# Mutating a minibinder against an MqsR family toxin

The target was a type II toxin-antitoxin system MqsR family toxin from Piscirickettsia.

Target sequence: MIKKGTSFTKPTYCLDSIKAEFDRVESLRMTGIASRSIAELDFTLQDVVDCIQELEDNNFYKTMAPYTKGFTANHDVYKINYLEVDLYIKFQKVKDFFIVSFKEE

Starting minibinder: QSEEEEFFKLFQELDEMMDEFVEKYKDSKEQMYENMEEFIKEAAKEMSKKFPSFSEEEVEEIIRELMQLHIWDVFD

Backbone model:
């Protein structure tokens, strides 16, 4: 059952803008849980950048409205098999800056 | 220090605080929501002192936006 505010057809954020911001290791803003997950997979930070750069429109899965009252930012979710791992990748924009999180599917 | 660099440092601090908060309540989403407003207010008060270029209100807004990713990481 699809939750209220979920859309499978149109992302909230421009993928090209996301890729422009996350084009180098120094620009990554990744959650701590994601950082630990990436380390467990033996991915380098460059692998994370490269993975994001491989995303295309057909990797888009869904955009989600906030779960919680008082929160306003949508999350875009992408799916990709990268380096033999099925990943969910989530993007959110805060104060003009993108934030990324990763989760093994 | 650029605005981007200051935001990144603030993000790293908030991320750690939120990670601990959500982990504390991983077994009960209801208890997490019951305690969330207190967490947000206290974290914003602490972090606006540490990062004076961000007001308490601005930090609260940032926490509310970021918390969704942490909730997703733990519960979804």
């Amino acid at each position: 059952m699809i939750k209220k505010g979920t859309s499978f057809t149109k992302p909230t954020y421009c993928l090209d803008s996301i890729k422009a911001e996350f084009d180098r290791v120094e620009s990554l803003r990744m959650t701590g849980i994601a950082s630990r997950s990436i380390a467990e997979l033996d991915f380098t930070l460059q692998d994370v950048v490269d993975c994001i750069q491989e995303l295309e429109d057909n990797n888009f899965y869904k955009t989600m409205a906030p779960y919680t009252k008082g929160f306003t930012a949508n999350h875009d979710v992408y799916k990709i098999n990268y380096l033999e791992v099925d990943l969910y990748i989530k993007f959110q924009k805060v104060k003009d800056f993108f934030i990324v999180s990763f989760k093994e599917e | 220090q650029s605005e981007e660099e200051e935001f990144f440092k603030l993000f790293q601090e908030l991320d750690e605080m939120m990670d601990e908060f959500v982990e504390k309540y991983k077994d009960s989403k209801e208890q997490m929501y019951e305690n969330m407003e207190e967490f947000i207010k206290e974290a914003a008060k602490e972090m606006s002192k540490k990062f004076p270029s961000f007001s308490e209100e601005e930090v609260e807004e940032i926490i509310r936006e970021l918390m969704q990713l942490h909730i997703w990481d733990v519960f979804d």

Every structure and outcome here was predicted by computer, and none was measured.

## F7→M, M36→Q and M67→S

Checked in silico, F7→M, M36→Q and M67→S looked like a downgrade from the starting design, which remained the parent. The binder's F7 had nestled among target R29, V94, K95, F97 and I99, whereas methionine reached only F97. Both replaced methionines had touched target F71, and their polar successors did not. Either loss of nonpolar contact could have hurt.

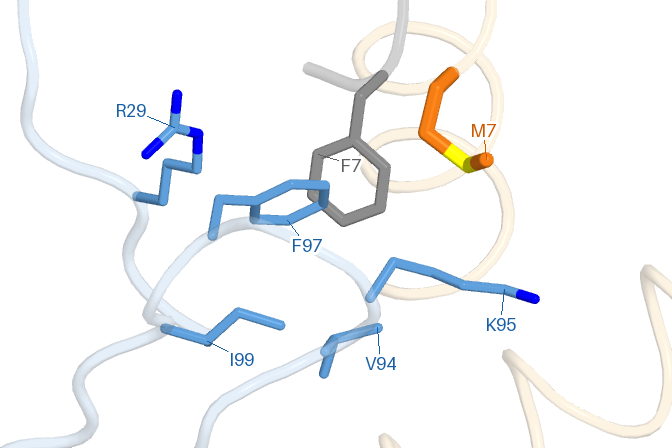
F7→M near target R29, V94, K95, F97 and I99, with the old side chain gray, the new one orange and target residues blue. The close-ups each come from a single predicted structure, whose polar contacts are dashed; only those that persist from model to model count as bonds in the text.

## D19→E and R64→E

With D19→E and R64→E in place, the candidate was predicted to match the parent, which was kept. The longer acid at binder position 19 still touched target I33 and formed a salt bridge with R36. Position 64 leaned on target F71 with either charge, suggesting that this contact relied on the side chain's carbon stretch.

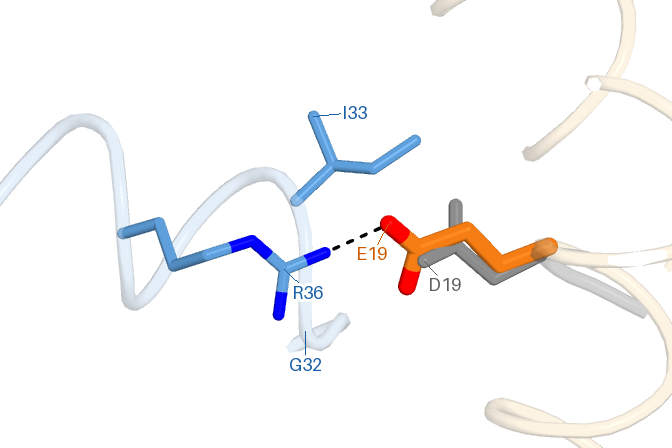
D19→E beside target G32, I33 and R36.

## E4→R and D76→N

The short version for E4→R and D76→N: likely worse binding, so neither was kept. The binder's E4 had paired with target R29. Arginine found target E21 instead, but put a positive charge near R29, a plausible penalty. At the binder's tail, N76 held the backbone hydrogen bond to target K103 and lost the bond to Y67.

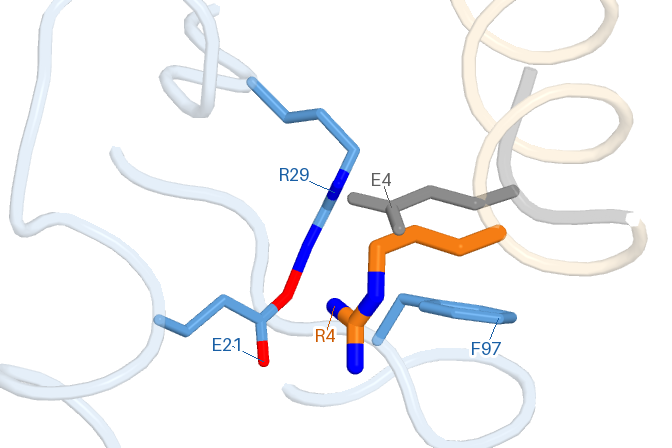
E4→R with target E21, R29 and F97.

## D19→V and F54→Y

With D19→V and F54→Y, the binder was predicted to grip the target better, and this candidate became the parent. Valine in the first helix kept the contact with target I33, a good chemical match for a small hydrophobic side chain. It gave up the salt bridge to target R36, but binder E23 took over that pairing. Binder position 54, in a loop, had no consistent target contact before or after, though an indirect contribution was possible.

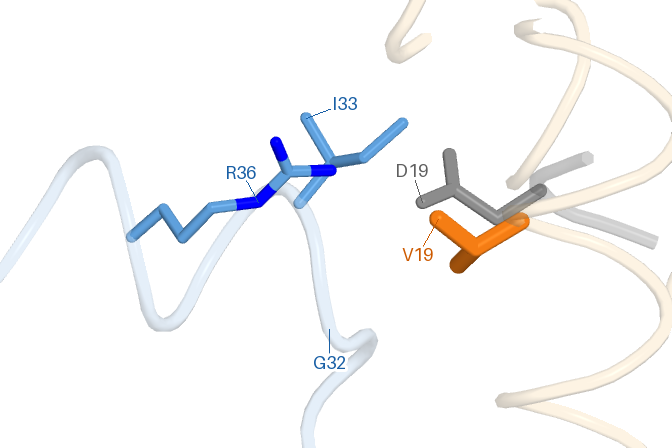
D19→V next to target G32, I33 and R36.

## F51→H and H70→Y

For this binder, F51→H and H70→Y helped predicted binding, and both were carried forward. In the third helix, H70 had only grazed target T31, while the larger tyrosine ring rested against it. Binder V19 also gained contact with target G32, and binder Q68 a hydrogen bond to the backbone of target T68. The closer fit may explain the gain, but loop position 51, with no stable target contact, changed too.

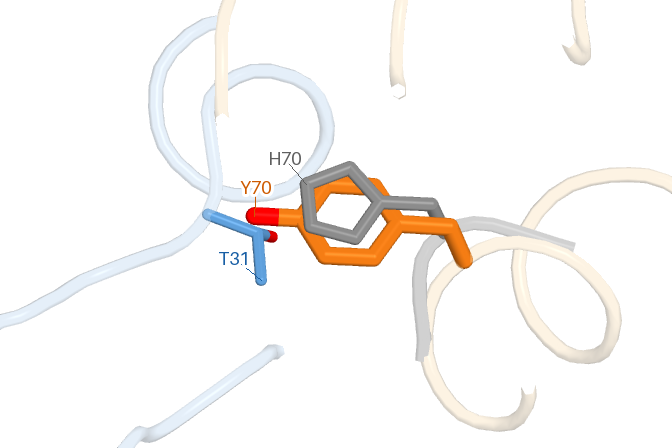
H70→Y beside target T31.

## E23→V and L69→Q

Basically, E23→V and L69→Q pushed predicted binding nowhere, and the parent stayed. Binder V23 could not maintain the salt bridge to target R36. Binder L69 had sat among target T31, K90, Q92, I99 and S101; glutamine kept K90 and S101 and added H75. A new hydrogen bond from binder K29 to target Y67 may have offset some of the losses.

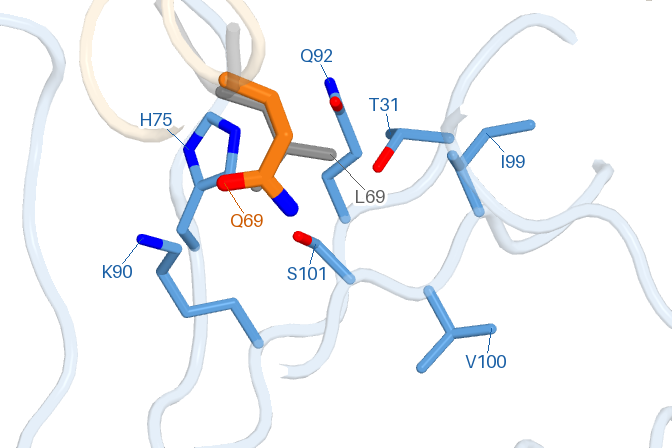
L69→Q among target T31, H75, K90, Q92, I99, V100 and S101.

## I62→V and L66→Y

On the computer, I62→V and L66→Y looked like a step down, and both were dropped. These third-helix residues had covered target V94, with I62 also touching K95 and L66 touching I99. The shorter valine lost its hold, and the bulky tyrosine traded I99 for F98. The binder shifted, pulling its E4 and F7 away from target R29, which suggested that this patch was sensitive to side-chain size.

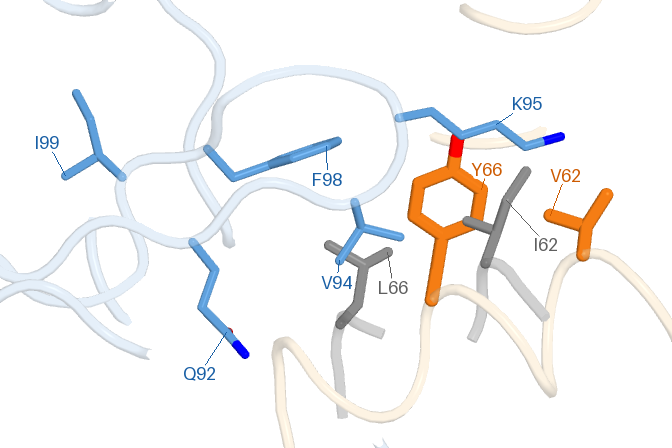
L66→Y and I62→V near target Q92, V94, K95, F98 and I99.

## E4→F and D73→L

Carrying E4→F and D73→L, the candidate appeared to underperform the parent in the predictions and was set aside. Binder F4 still touched target F97 but could not form the salt bridge to R29. Binder L73 lay against target T31, I33 and S101 without aspartate's hydrogen bond to S101. Greasy contacts seemed a poor exchange for these polar ones.

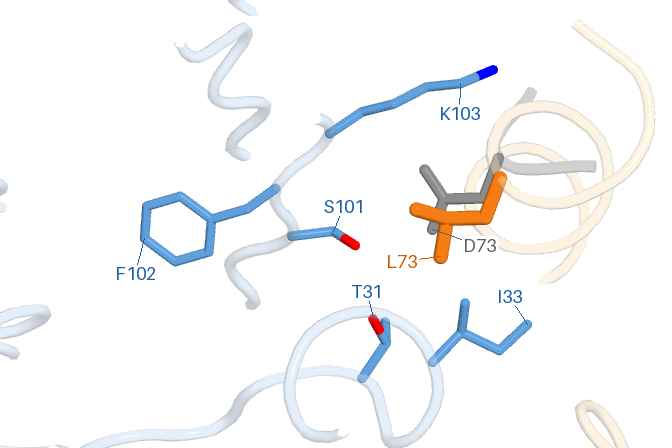
D73→L with target T31, I33, S101, F102 and K103.

## L69→Q and D73→Y

In brief, L69→Q and D73→Y likely weakened binding, so the parent stood. Binder Q69 hydrogen-bonded to target Q92 but lost leucine's other neighbors. Binder Y73 gave up the bond to target S101, bonding instead to S37 and the backbone of I33. Since L69→Q had been tolerated earlier, suspicion fell on the tyrosine, or on the combination.

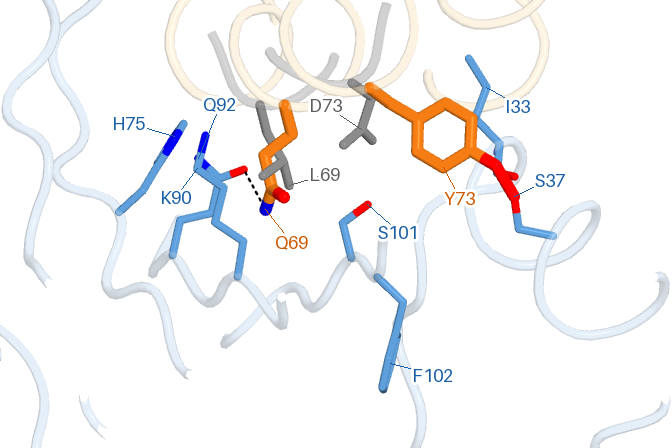
L69→Q and D73→Y among target I33, S37, H75, K90, Q92, S101 and F102.

## Q68→P, W72→D and D76→N

With Q68→P, W72→D and D76→N, the modelled grip was about the same, and none was kept. Binder P68 still touched target P66 and F71 but lost glutamine's hydrogen bonds to T68, while binder N76 traded a bond to target Y67 for a backbone bond to K103. Binder W72 had lain against target Y88, K90 and K103. Its replacement formed a salt bridge with K90, as did binder D73, perhaps balancing the losses.

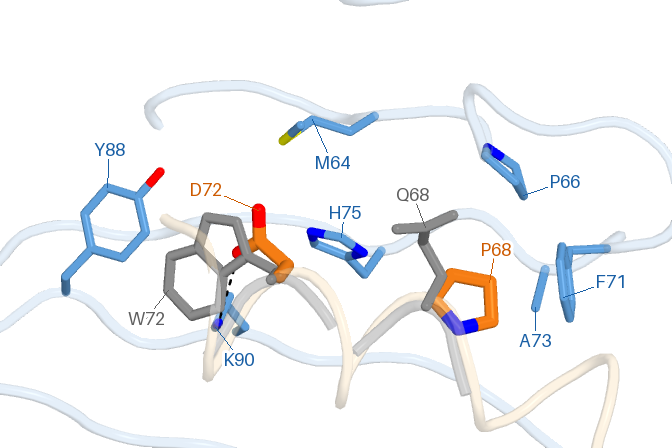
Q68→P and W72→D near target M64, P66, F71, A73, H75, Y88 and K90.

## F7→N, V22→M and Y70→A

F7→N, V22→M and Y70→A greatly hindered predicted binding and were discarded. Of the target patch that binder F7 had covered, asparagine touched only F97, and alanine at position 70 lost the contact with target T31. Binder M22 made fuller contact with target I33, apparently too little to make up for removing two aromatic rings.

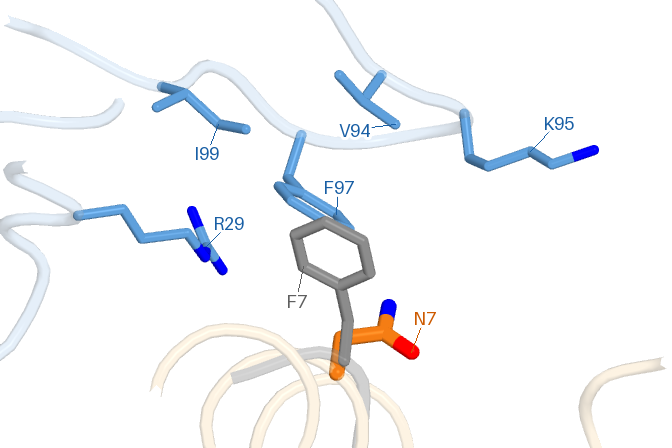
F7→N with target R29, V94, K95, F97 and I99.

## E4→W and V19→Q

E4→W and V19→Q pushed predicted binding sharply downward, leaving the parent in place. Binder W4 touched target F97 but, like the earlier replacements there, lacked the salt bridge to R29. Binder Q19 kept target G32 and I33 and even hydrogen-bonded to the I33 backbone. The missing charge pair probably mattered, but the contacts did not explain so large a drop.

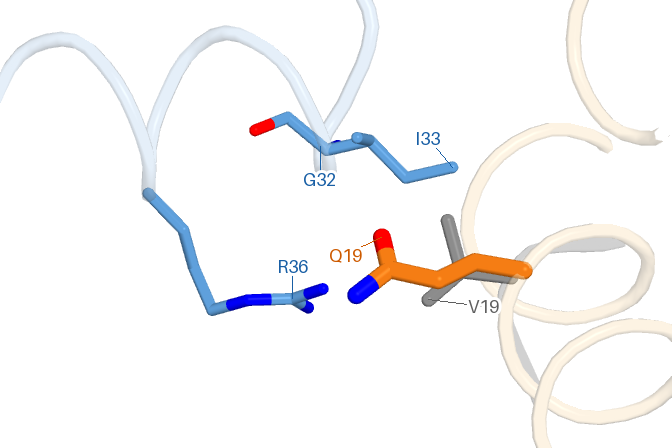
V19→Q beside target G32, I33 and R36.

## E3→Y, E65→D and D76→Q

Checked computationally, E3→Y, E65→D and D76→Q looked like a wash and were not retained. Binder E3 had only brushed target F97, whereas tyrosine settled against it and hydrogen-bonded to D96. Binder D65 preserved the contacts with target A73, V94 and Q92 and added a bond to T72. Lost hydrogen bonds, from binder 76 to target Y67 and binder Q68 to the target's T68 backbone, may have cancelled those gains.

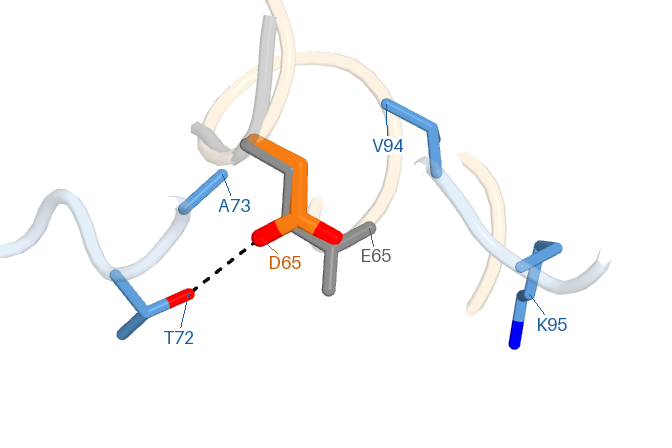
E65→D near target T72, A73, V94 and K95.

## Q68→S and W72→S

With Q68→S and W72→S in place, the candidate appeared level with the parent in predicted binding, so the parent stayed. The serines gave up broad contact with the target's P66–F71 loop and with Y88 and K103. Instead, binder S68 hydrogen-bonded to the backbone of target A73 and S72 to target K90, which also paired with binder D73. Polar contacts seemed able to substitute for bulk here.

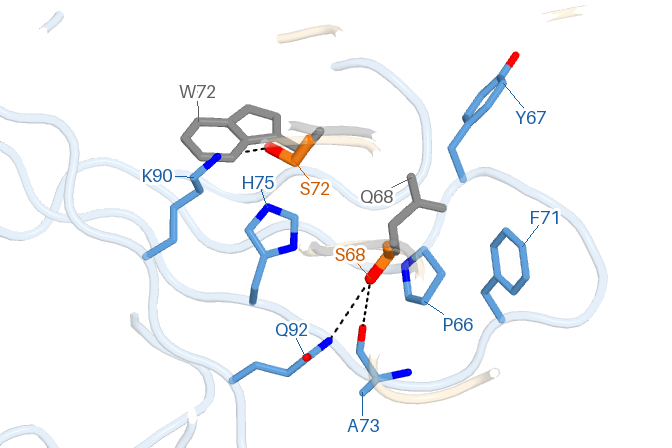
Q68→S and W72→S among target P66, Y67, F71, A73, H75, K90 and Q92.

## V22→I, L69→Y and W72→S

The short version for V22→I, L69→Y and W72→S: likely far worse binding, and none was kept. The candidate could not be placed reliably on the target, so its contacts were unknown. W72→S had just been tolerated, and binder V22 had only skimmed target I33. That made tyrosine the leading suspect, as it may have been too large for leucine's site by target K90, Q92 and S101.

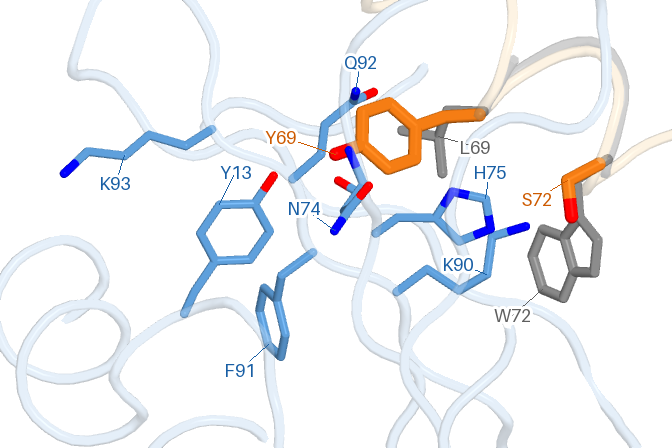
L69→Y and W72→S, laid onto the parent's pose, with target Y13, N74, H75, K90, F91, Q92 and K93.

## F8→N, L69→I and W72→D

With F8→N, L69→I and W72→D, the binder was expected to hold the target more tightly, and all three were kept. Binder F8 had rested against target R29, and asparagine hydrogen-bonded to it instead. Binder I69 retained target K90 and S101 from leucine's wider set of neighbors. Binder D72 exchanged tryptophan's contacts for hydrogen bonds to target Y67 and H75, while binder D73 paired with target K90. Polar partners may have suited these polar target residues, though no single mutation could be credited.

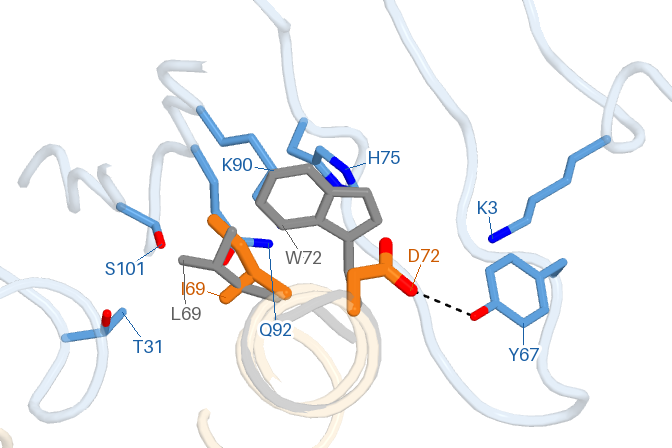
W72→D and L69→I near target K3, T31, Y67, H75, K90, Q92 and S101.

## The final design

That candidate was the best overall, predicted to bind far better than the starting design. It carried F8→N, D19→V, F51→H, F54→Y, L69→I, H70→Y and W72→D.

Final sequence: QSEEEEFNKLFQELDEMMVEFVEKYKDSKEQMYENMEEFIKEAAKEMSKKHPSYSEEEVEEIIRELMQIYIDDVFD

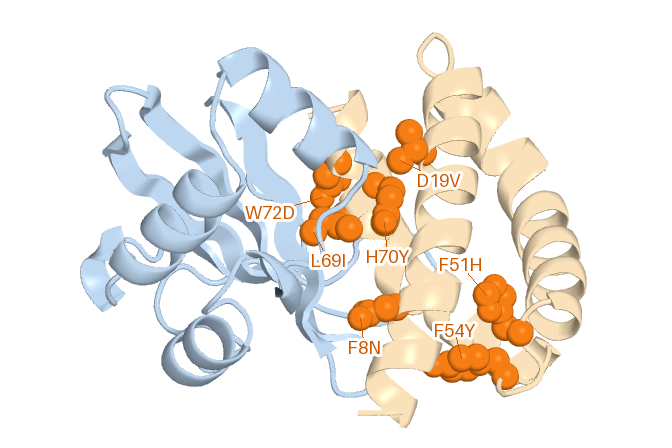
The final complex, with the target pale blue, the binder pale orange and side chains that differ from the start as orange spheres.

## What this target wants

Mutations always came in groups, so these preferences are inferences. The predictions favor a hydrophobic anchor over target V94, F97 and I99, built from binder F7, F11, I62 and L66. Beside it, target R29 is best met by an acid at binder position 4, with a hydrogen-bonding residue welcome at 8.

Around target T31, G32 and I33, they favor valine at binder position 19 and tyrosine at 70, with an acid nearby for target R36. Binder M36 and M67 provide nonpolar cover for target F71. Near target K90 and S101, they favor a medium-sized side chain at binder position 69 and aspartate at 73. Binder positions 68 and 72 are more forgiving, and small polar residues can work at both.

The predictions argue against removing the binder's ring at 7 or its acid at 4, and against crowding 66, 69 or 73 with bulkier side chains.